# Reading an antibody interface with a restriction endonuclease

The target, a restriction endonuclease from Pseudomonadota or possibly one domain of it: MPKKNTNARYRTEAFERQNGRCIYCDAQMWLGGALAQRAFGEAHGIRPRAARAFKATAEHLVPRQNGGRTDRDNIAAACRLCNMRRHRRKWQLTPEQFRAHVQRRLAAGRWR

The starting antibody Fv: VH: EVQLVQSGAEVKKPGASVKVSCKASGYTFTSSNMYWVRQAPGQGLEWIGEINVSFGSTNFNEKFKSRATLTVDTSTSTAYLELSSLRSEDTAVYYCARKNLDTYWGQGTLVTVSS VL: DIQMTQSPSSLSASVGDRVTITCKASQNILDRLAWFQQKPGKAPKGLIRSAKYLQSGVPSRFSGSGSGTDFTLTISSLQPEDFATYYCQQIYKIPFTFGQGTKVEIK

Here is the predicted structure of the unmutated complex.
């Protein structure tokens, strides 16, 4: 079983159990290709390029560098922006700490 | 197999509170959100809110936000809905539901609010 | 709130008939729509997620289609056990509202 297909499956499961909302910022996300991206942009009144930040990604709650595995219980759905920003940090926050950080930034109008 | 077993029927007076339980089995409890929906007699379905079991974070229909509390107990794999300041209009069957790709529902809990 | 309007409110049909139920959203909800079946005295049962994907154990005579604002549930050959009320639900914007339901009666 290819690991790449497993990641996509677990992300899709997470996307559905989260009602398509990012586990960190709570924003609606999208899945699919260019047509889905354009459709999302139209529904939200934003350009397709701006919709890229809202694409759902497979989020490892425990990062692989900290022993996290690619399994159903360790994969959540996070928007591309939140996923990228969490994982570019030198010292990754726990999912709970990162969510709190994102929510504080959103309340200040400084996340997007 | 996924099962959601809810607590039994309740009869309450206006102004009281009710706490409905939903015990989950057949899946990893912390991997899914738990949803709450109600159905007044002879009426359609109304979404109350949801709780993320891992984070404890909640989202509510604004109609219920001031009176509803959603909690979980991961040690017993049980979710709870508490609804306070009950009115006769709150008479309904209350359902829990778990969503992954498939949606599974509890059997429902009738709450009757009458003088 | 997003309003979900089902049509028809009720219908009567014979075993073997093709039944079509529609659901219209008051705004674009992409494909964020689910269909449920509820028999009298029972909890709802999930049928379709994301407008078109059958849930496990749901007979292949059920299908869903649509995106945006207009969605359809089709039963290709109605069976006696399909006597029920059918609901759509949008899961795009909180509160996740349901349609008013469509009661399907078997002649």

The site centers on a target helix bearing E13, F15, E16 and R17 and the loop after it, with N19 and R21. Around it lie Q28, the helical A39, F40, A43 and H44, and also D73, E96 and R99. Antibody residues are marked heavy or light and numbered sequentially along each chain; all others are the target's.

Every structure and outcome here is a computer prediction, not a laboratory measurement. Each candidate is built from and compared with the parent, the best design so far.

## The CDR3 loops and the edge of CDR-H1

Q: Heavy N100 grazes E13, E16 and R17, light K93 grazes R21, and light F96 rests against N19. What follows from heavy N100->G with light K93->H and F96->L?

A: Predicted affinity increases, and this candidate becomes the parent. The new residues make only faint contact, but heavy T28 gains a hydrogen bond to D73, heavy S57 gains one to R99, and heavy S32 settles against R17. Trimming side chains may let the antibody seat better, though no single mutation can be credited.

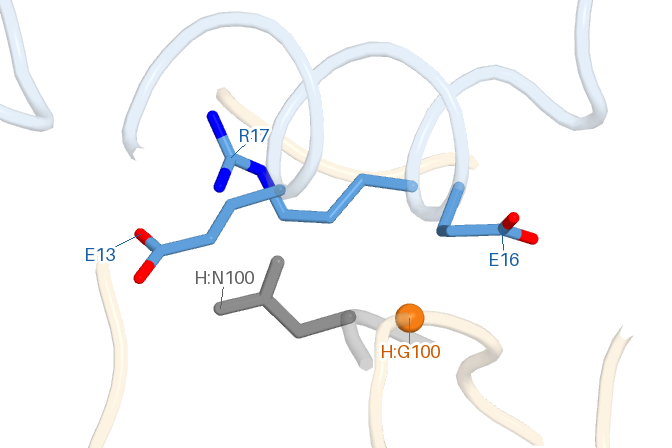
Heavy N100->G near E13, E16 and R17, with the old side chain gray, the new orange and the target blue. Throughout, dashed lines are the polar contacts of just the one model drawn; only those that persist from model to model count as bonds in the text.

Q: Heavy Y35 lies against N19, heavy S57 hydrogen-bonds to R99, and heavy G100 brushes E16 and R17. How does the heavy-chain trio Y35->Q, S57->D and G100->W fare?

A: It is far inferior by the score, and no reliable pose emerges. Tryptophan may crowd the target helix, but the other mutations could share the blame.

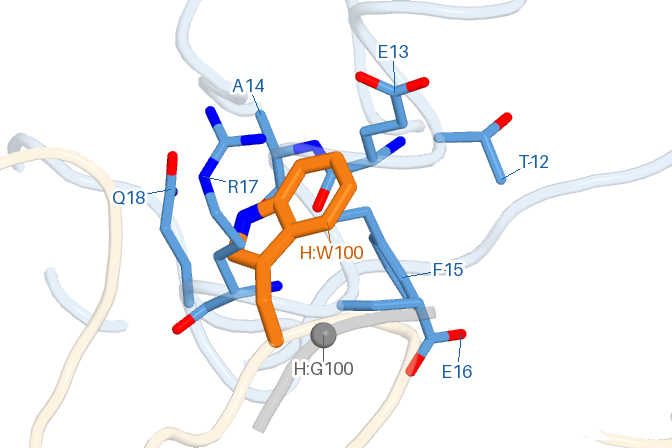
Heavy G100->W, overlaid on the parent's pose beside target residues T12 through Q18.

Q: Heavy T28 both touches and hydrogen-bonds to D73. What does T28->S do?

A: Predicted affinity is about level, so the parent stays. Serine keeps the hydrogen bond and gives up the packing, suggesting that threonine's methyl adds little.

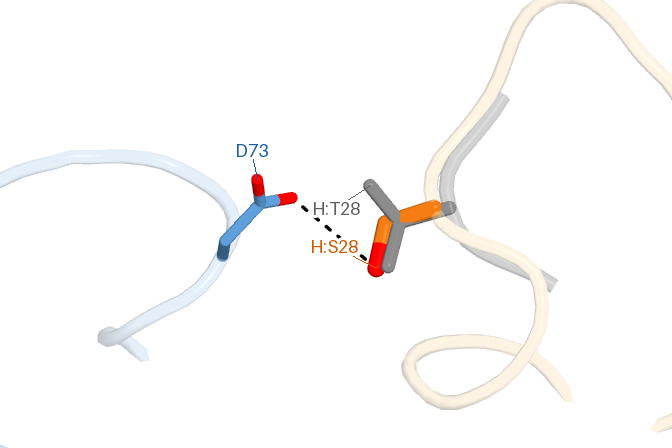
Heavy T28->S beside D73.

## Around the E16–R17 helix

Q: Light R32, in CDR-L1, leans on F15 and forms a salt bridge with E16. What is the effect of R32->D?

A: The predicted effect is strongly negative, and the complex cannot be placed with confidence. Aspartate probably replaces attraction to E16 with repulsion, while offering F15 much less surface.

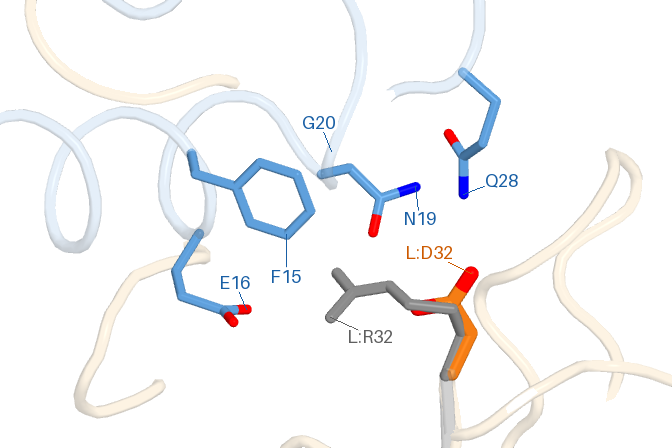
Light R32->D, overlaid on the parent's pose near F15, E16 and Q28.

Q: Heavy G100 has only glancing contact with E16 and R17. How does G100->S compare?

A: The two are about even by the score, and glycine is retained. Serine nestles against R17, and heavy K99 picks up a hydrogen bond to N19. A small side chain apparently fits without adding much.

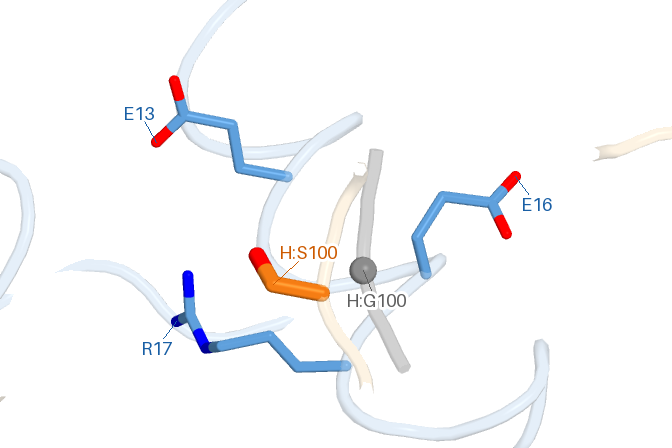
Heavy G100->S near E13, E16 and R17.

Q: Heavy N33 shares a backbone hydrogen bond with R17, heavy G100 skims the same helix, and light I94 skims R21. What comes of heavy N33->S and G100->E with light I94->V?

A: The candidate underperforms in silico. Heavy E100 makes a salt bridge with R17 and light V94 still skims R21, but heavy S33 has no lasting contact. Heavy T28 also leaves D73, and heavy S32 leaves R17. Loosening CDR-H1 may cost more than the gains, which include a salt bridge from heavy E50 to R21.

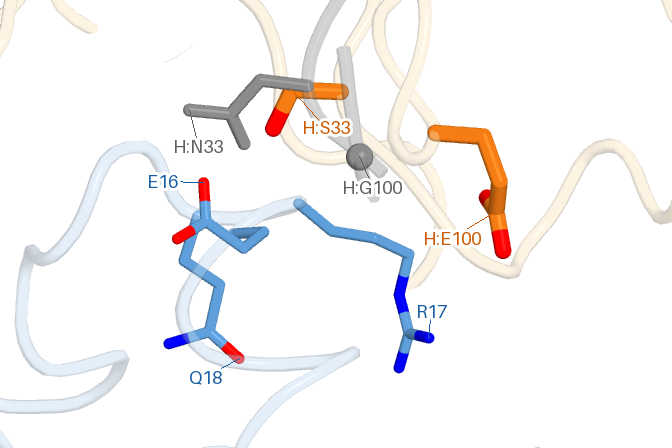
Heavy G100->E and N33->S near E16, R17 and Q18.

Q: Heavy Y35 touches N19, heavy L101 lies on E13 and E16, and the backbone of light I91 hydrogen-bonds to N19. What about heavy Y35->W and L101->S with light I91->M?

A: Predicted affinity decreases. All three new residues merely graze the target. Light R32 trades its E16 salt bridge for hydrogen bonds to Q28 and the M29 backbone, plausibly a poor exchange, though which mutation causes it is unclear.

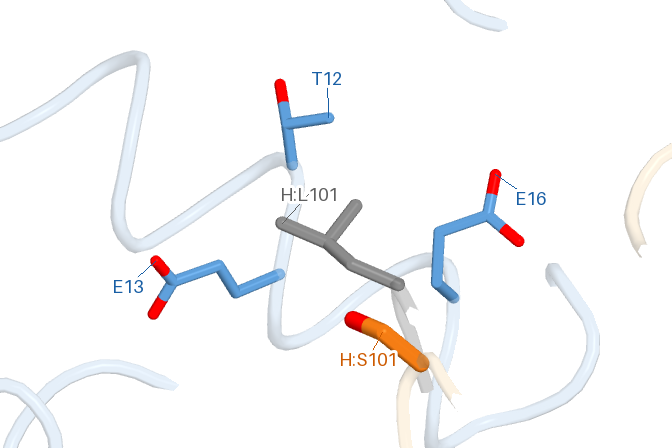
Heavy L101->S near T12, E13 and E16.

## CDR-L1 and the helix face

Q: Light L30 covers A39, F40 and A43, while light R32 engages F15 and E16. How do L30->G and R32->F do together?

A: They are expected to hurt badly, and no trustworthy pose results. Glycine cannot cover a nonpolar patch and phenylalanine cannot pair with a glutamate, so either loss could contribute.

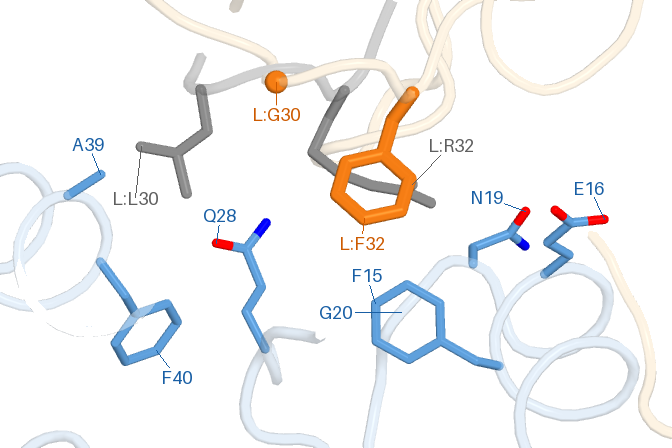
Light R32->F and L30->G near F15, E16, A39 and F40.

Q: Light R32 meets both the ring of F15 and the charge of E16. What happens with R32->H?

A: Predicted affinity decreases sharply. Histidine still rests on F15, but the salt bridge is gone. Being shorter and mostly neutral, it probably cannot serve E16. All three replacements at this position lack arginine's long, positively charged side chain.

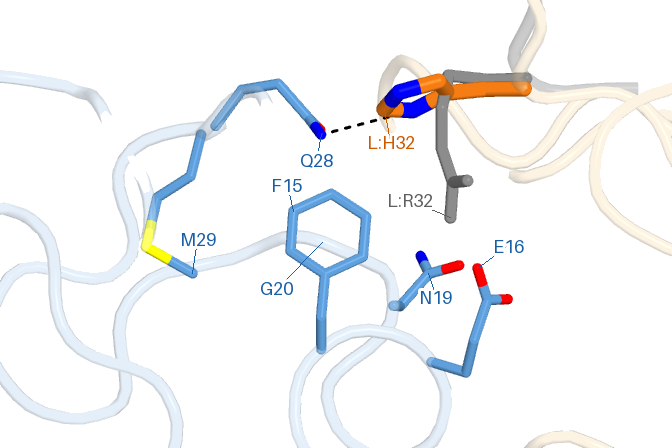
Light R32->H near F15, E16 and Q28.

Q: Heavy S32 sits against R17, and light S50 hydrogen-bonds to E16. What is the result of heavy S32->K with light S50->T?

A: The pair is inferior by the score. Threonine preserves the bond to E16, whereas lysine hardly reaches R17. Some contacts appear elsewhere, but the heavy chain loses links to D73, E96 and R99. A long positive side chain beside R17 is a plausible cause, though it is not tested alone.

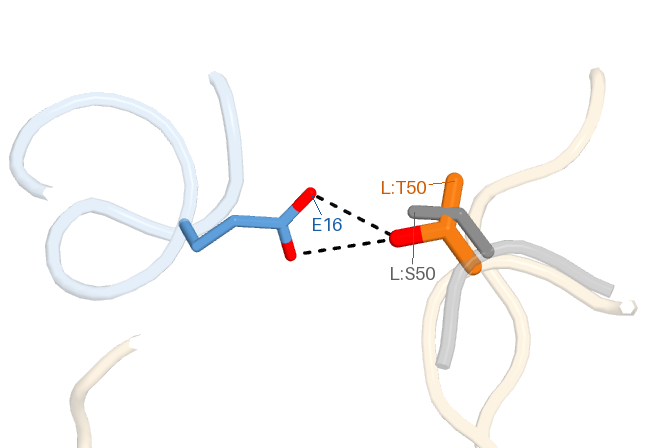
Light S50->T beside E16.

Q: Heavy L101 rests on E13 and E16. What does L101->Y bring?

A: The predicted effect is negative. Tyrosine touches the same glutamates and heavy K99 gains contacts, but heavy S32 parts from R17 and heavy S57 loses its bond to R99. The larger ring may nudge the heavy chain out of position.

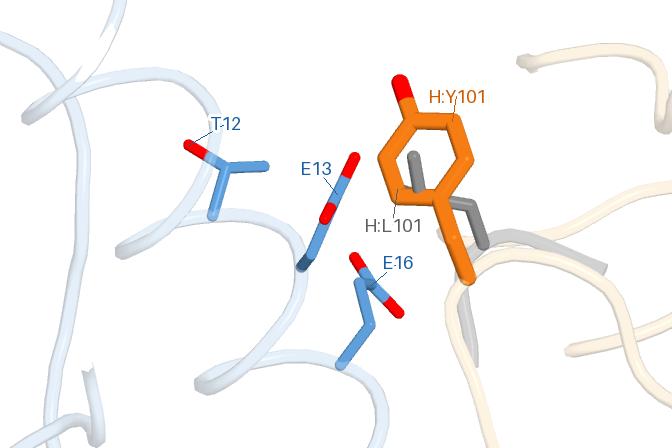
Heavy L101->Y near T12, E13 and E16.

## CDR-L3 and the A39–H44 patch

Q: Heavy S31 hydrogen-bonds to R17, and heavy L101 contacts E13 and E16. Light Y92 lies against Q28 and H44, hydrogen-bonding to H44 and, through its backbone, to R21. How do heavy S31->D and L101->N with light Y92->I fare?

A: This candidate underperforms by a wide margin in silico, with no dependable pose. Isoleucine lacks tyrosine's reach and hydroxyl, and asparagine is smaller and more polar than leucine. The three effects cannot be separated.

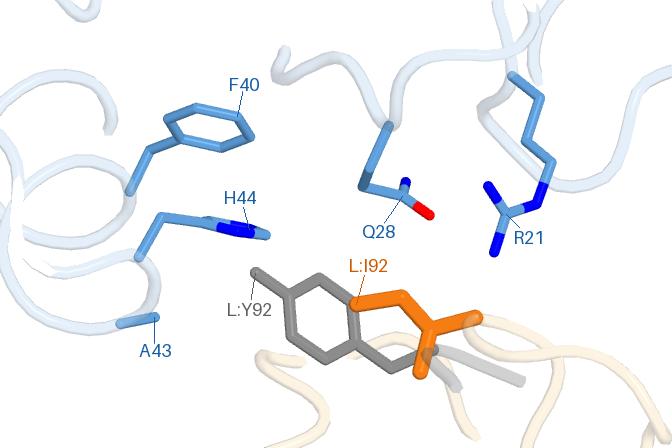
Light Y92->I near R21, Q28 and H44.

Q: Light L30 spans A39, F40 and A43. What does L30->I change?

A: Predicted affinity hardly moves, and leucine stays. Isoleucine touches the same three residues, so this patch seems indifferent to where the side chain branches.

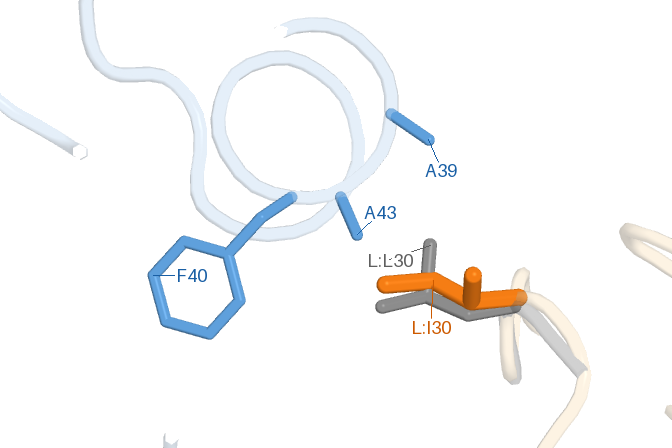
Light L30->I against A39, F40 and A43.

Q: Light I94 only just reaches R21. What is the effect of I94->Y?

A: The candidate outperforms the parent in silico and replaces it. Tyrosine lies against R21, and heavy K99 gains contact with R17 and a hydrogen bond to N19, while heavy T28 loses its packing on D73. An aromatic face suits arginine's flat, charged end, which likely explains the gain.

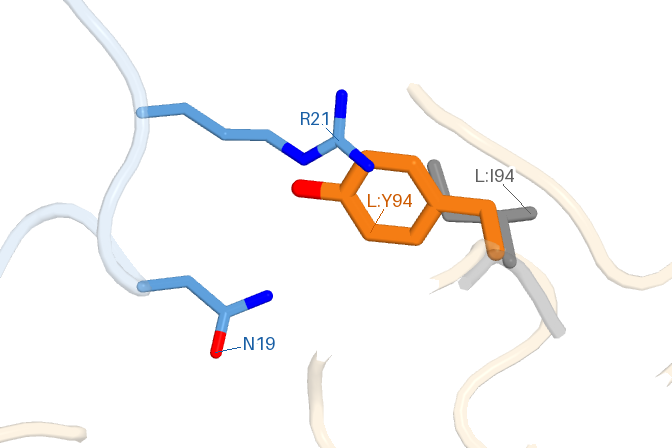
Light I94->Y near N19 and R21.

Q: Light L30 still contacts A39, F40 and A43. How does L30->V compare?

A: The predicted effect is neutral, and the parent is kept. Valine holds only A39, while light N28 now rests on A43, perhaps making up for the shorter side chain.

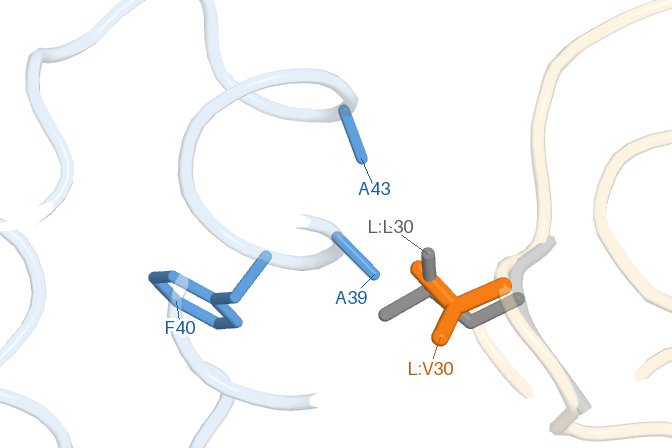
Light L30->V beside A39, F40 and A43.

Q: Light N28 brushes A43, and light H93 brushes R21 and Q28. What follows from N28->Y with H93->S?

A: The pair is expected to hurt. Tyrosine finds no stable contact, and serine only grazes R21. Such faint contacts do not readily explain the decline.

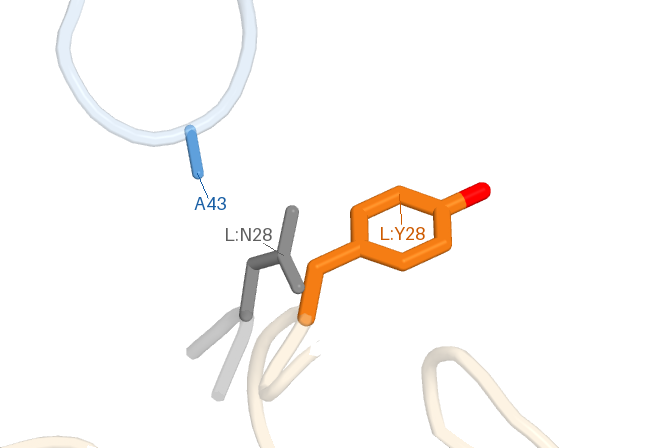
Light N28->Y near A43.

## In and around the heavy-chain loops

Q: In the current parent, neither heavy Y35 nor heavy V53 touches the target consistently. What do Y35->F and V53->P do?

A: The candidate is superior by the score and becomes the parent. Neither new residue has steady target contact, so the contacts offer no explanation. Proline might stiffen CDR-H2, or phenylalanine might pack better within the antibody, but neither is tested alone.

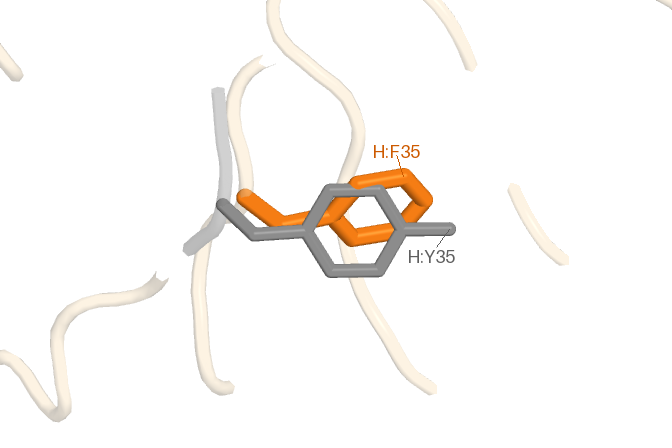
Heavy Y35->F, with no target residue close enough to draw.

Q: Heavy G100 remains at the fringe of E16 and R17. What happens with G100->R?

A: Predicted affinity decreases steeply. The arginine presses against the target's R72, bringing like charges together, and heavy S31, S32 and N33 all lose contacts with R17. Repulsion and bulk probably pry CDR-H1 away.

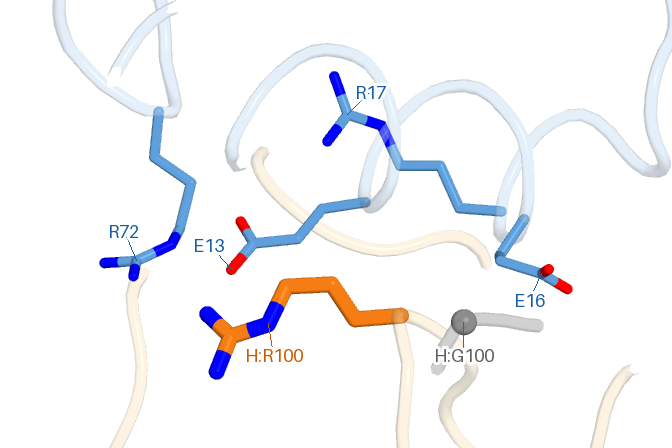
Heavy G100->R near E13, E16, R17 and R72.

## What this target wants

The best design carries heavy Y35->F, V53->P and N100->G with light K93->H, I94->Y and F96->L. It is far superior to the start by the score, and its interface is predicted with confidence.

Its sequence: VH: EVQLVQSGAEVKKPGASVKVSCKASGYTFTSSNMFWVRQAPGQGLEWIGEINPSFGSTNFNEKFKSRATLTVDTSTSTAYLELSSLRSEDTAVYYCARKGLDTYWGQGTLVTVSS VL: DIQMTQSPSSLSASVGDRVTITCKASQNILDRLAWFQQKPGKAPKGLIRSAKYLQSGVPSRFSGSGSGTDFTLTISSLQPEDFATYYCQQIYHYPLTFGQGTKVEIK

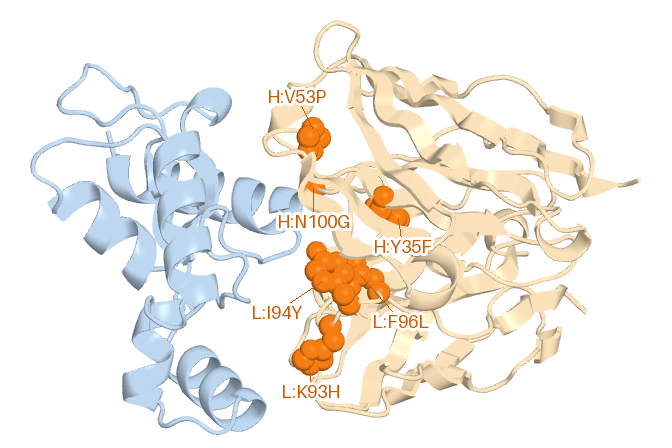
The final complex, target pale blue and antibody pale orange, with side chains changed from the start as orange spheres.

The predictions favor positive and polar partners around E16: arginine at light 32 above all, accompanied by light R49 and a hydroxyl at light 50. They favor keeping heavy S31, S32 and N33 close against R17, with a small residue, glycine or serine, at heavy 100 and leucine at heavy 101.

In the model, heavy K99, the light I91 backbone and light Y94 hydrogen-bond to N19. Tyrosine at light 94 also covers R21, while light Y92 reaches Q28 and H44, and heavy F55 lies on E96 and R99. Two positions look forgiving: light 30 accepts leucine, isoleucine or valine, and heavy 28 accepts threonine or serine.

The predictions disfavor removing the charge at light 32, placing arginine or probably any bulky residue at heavy 100, and enlarging heavy 101 to tyrosine. They also weigh against new contacts that come at the expense of the E16 salt bridge or the hold of CDR-H1 on R17.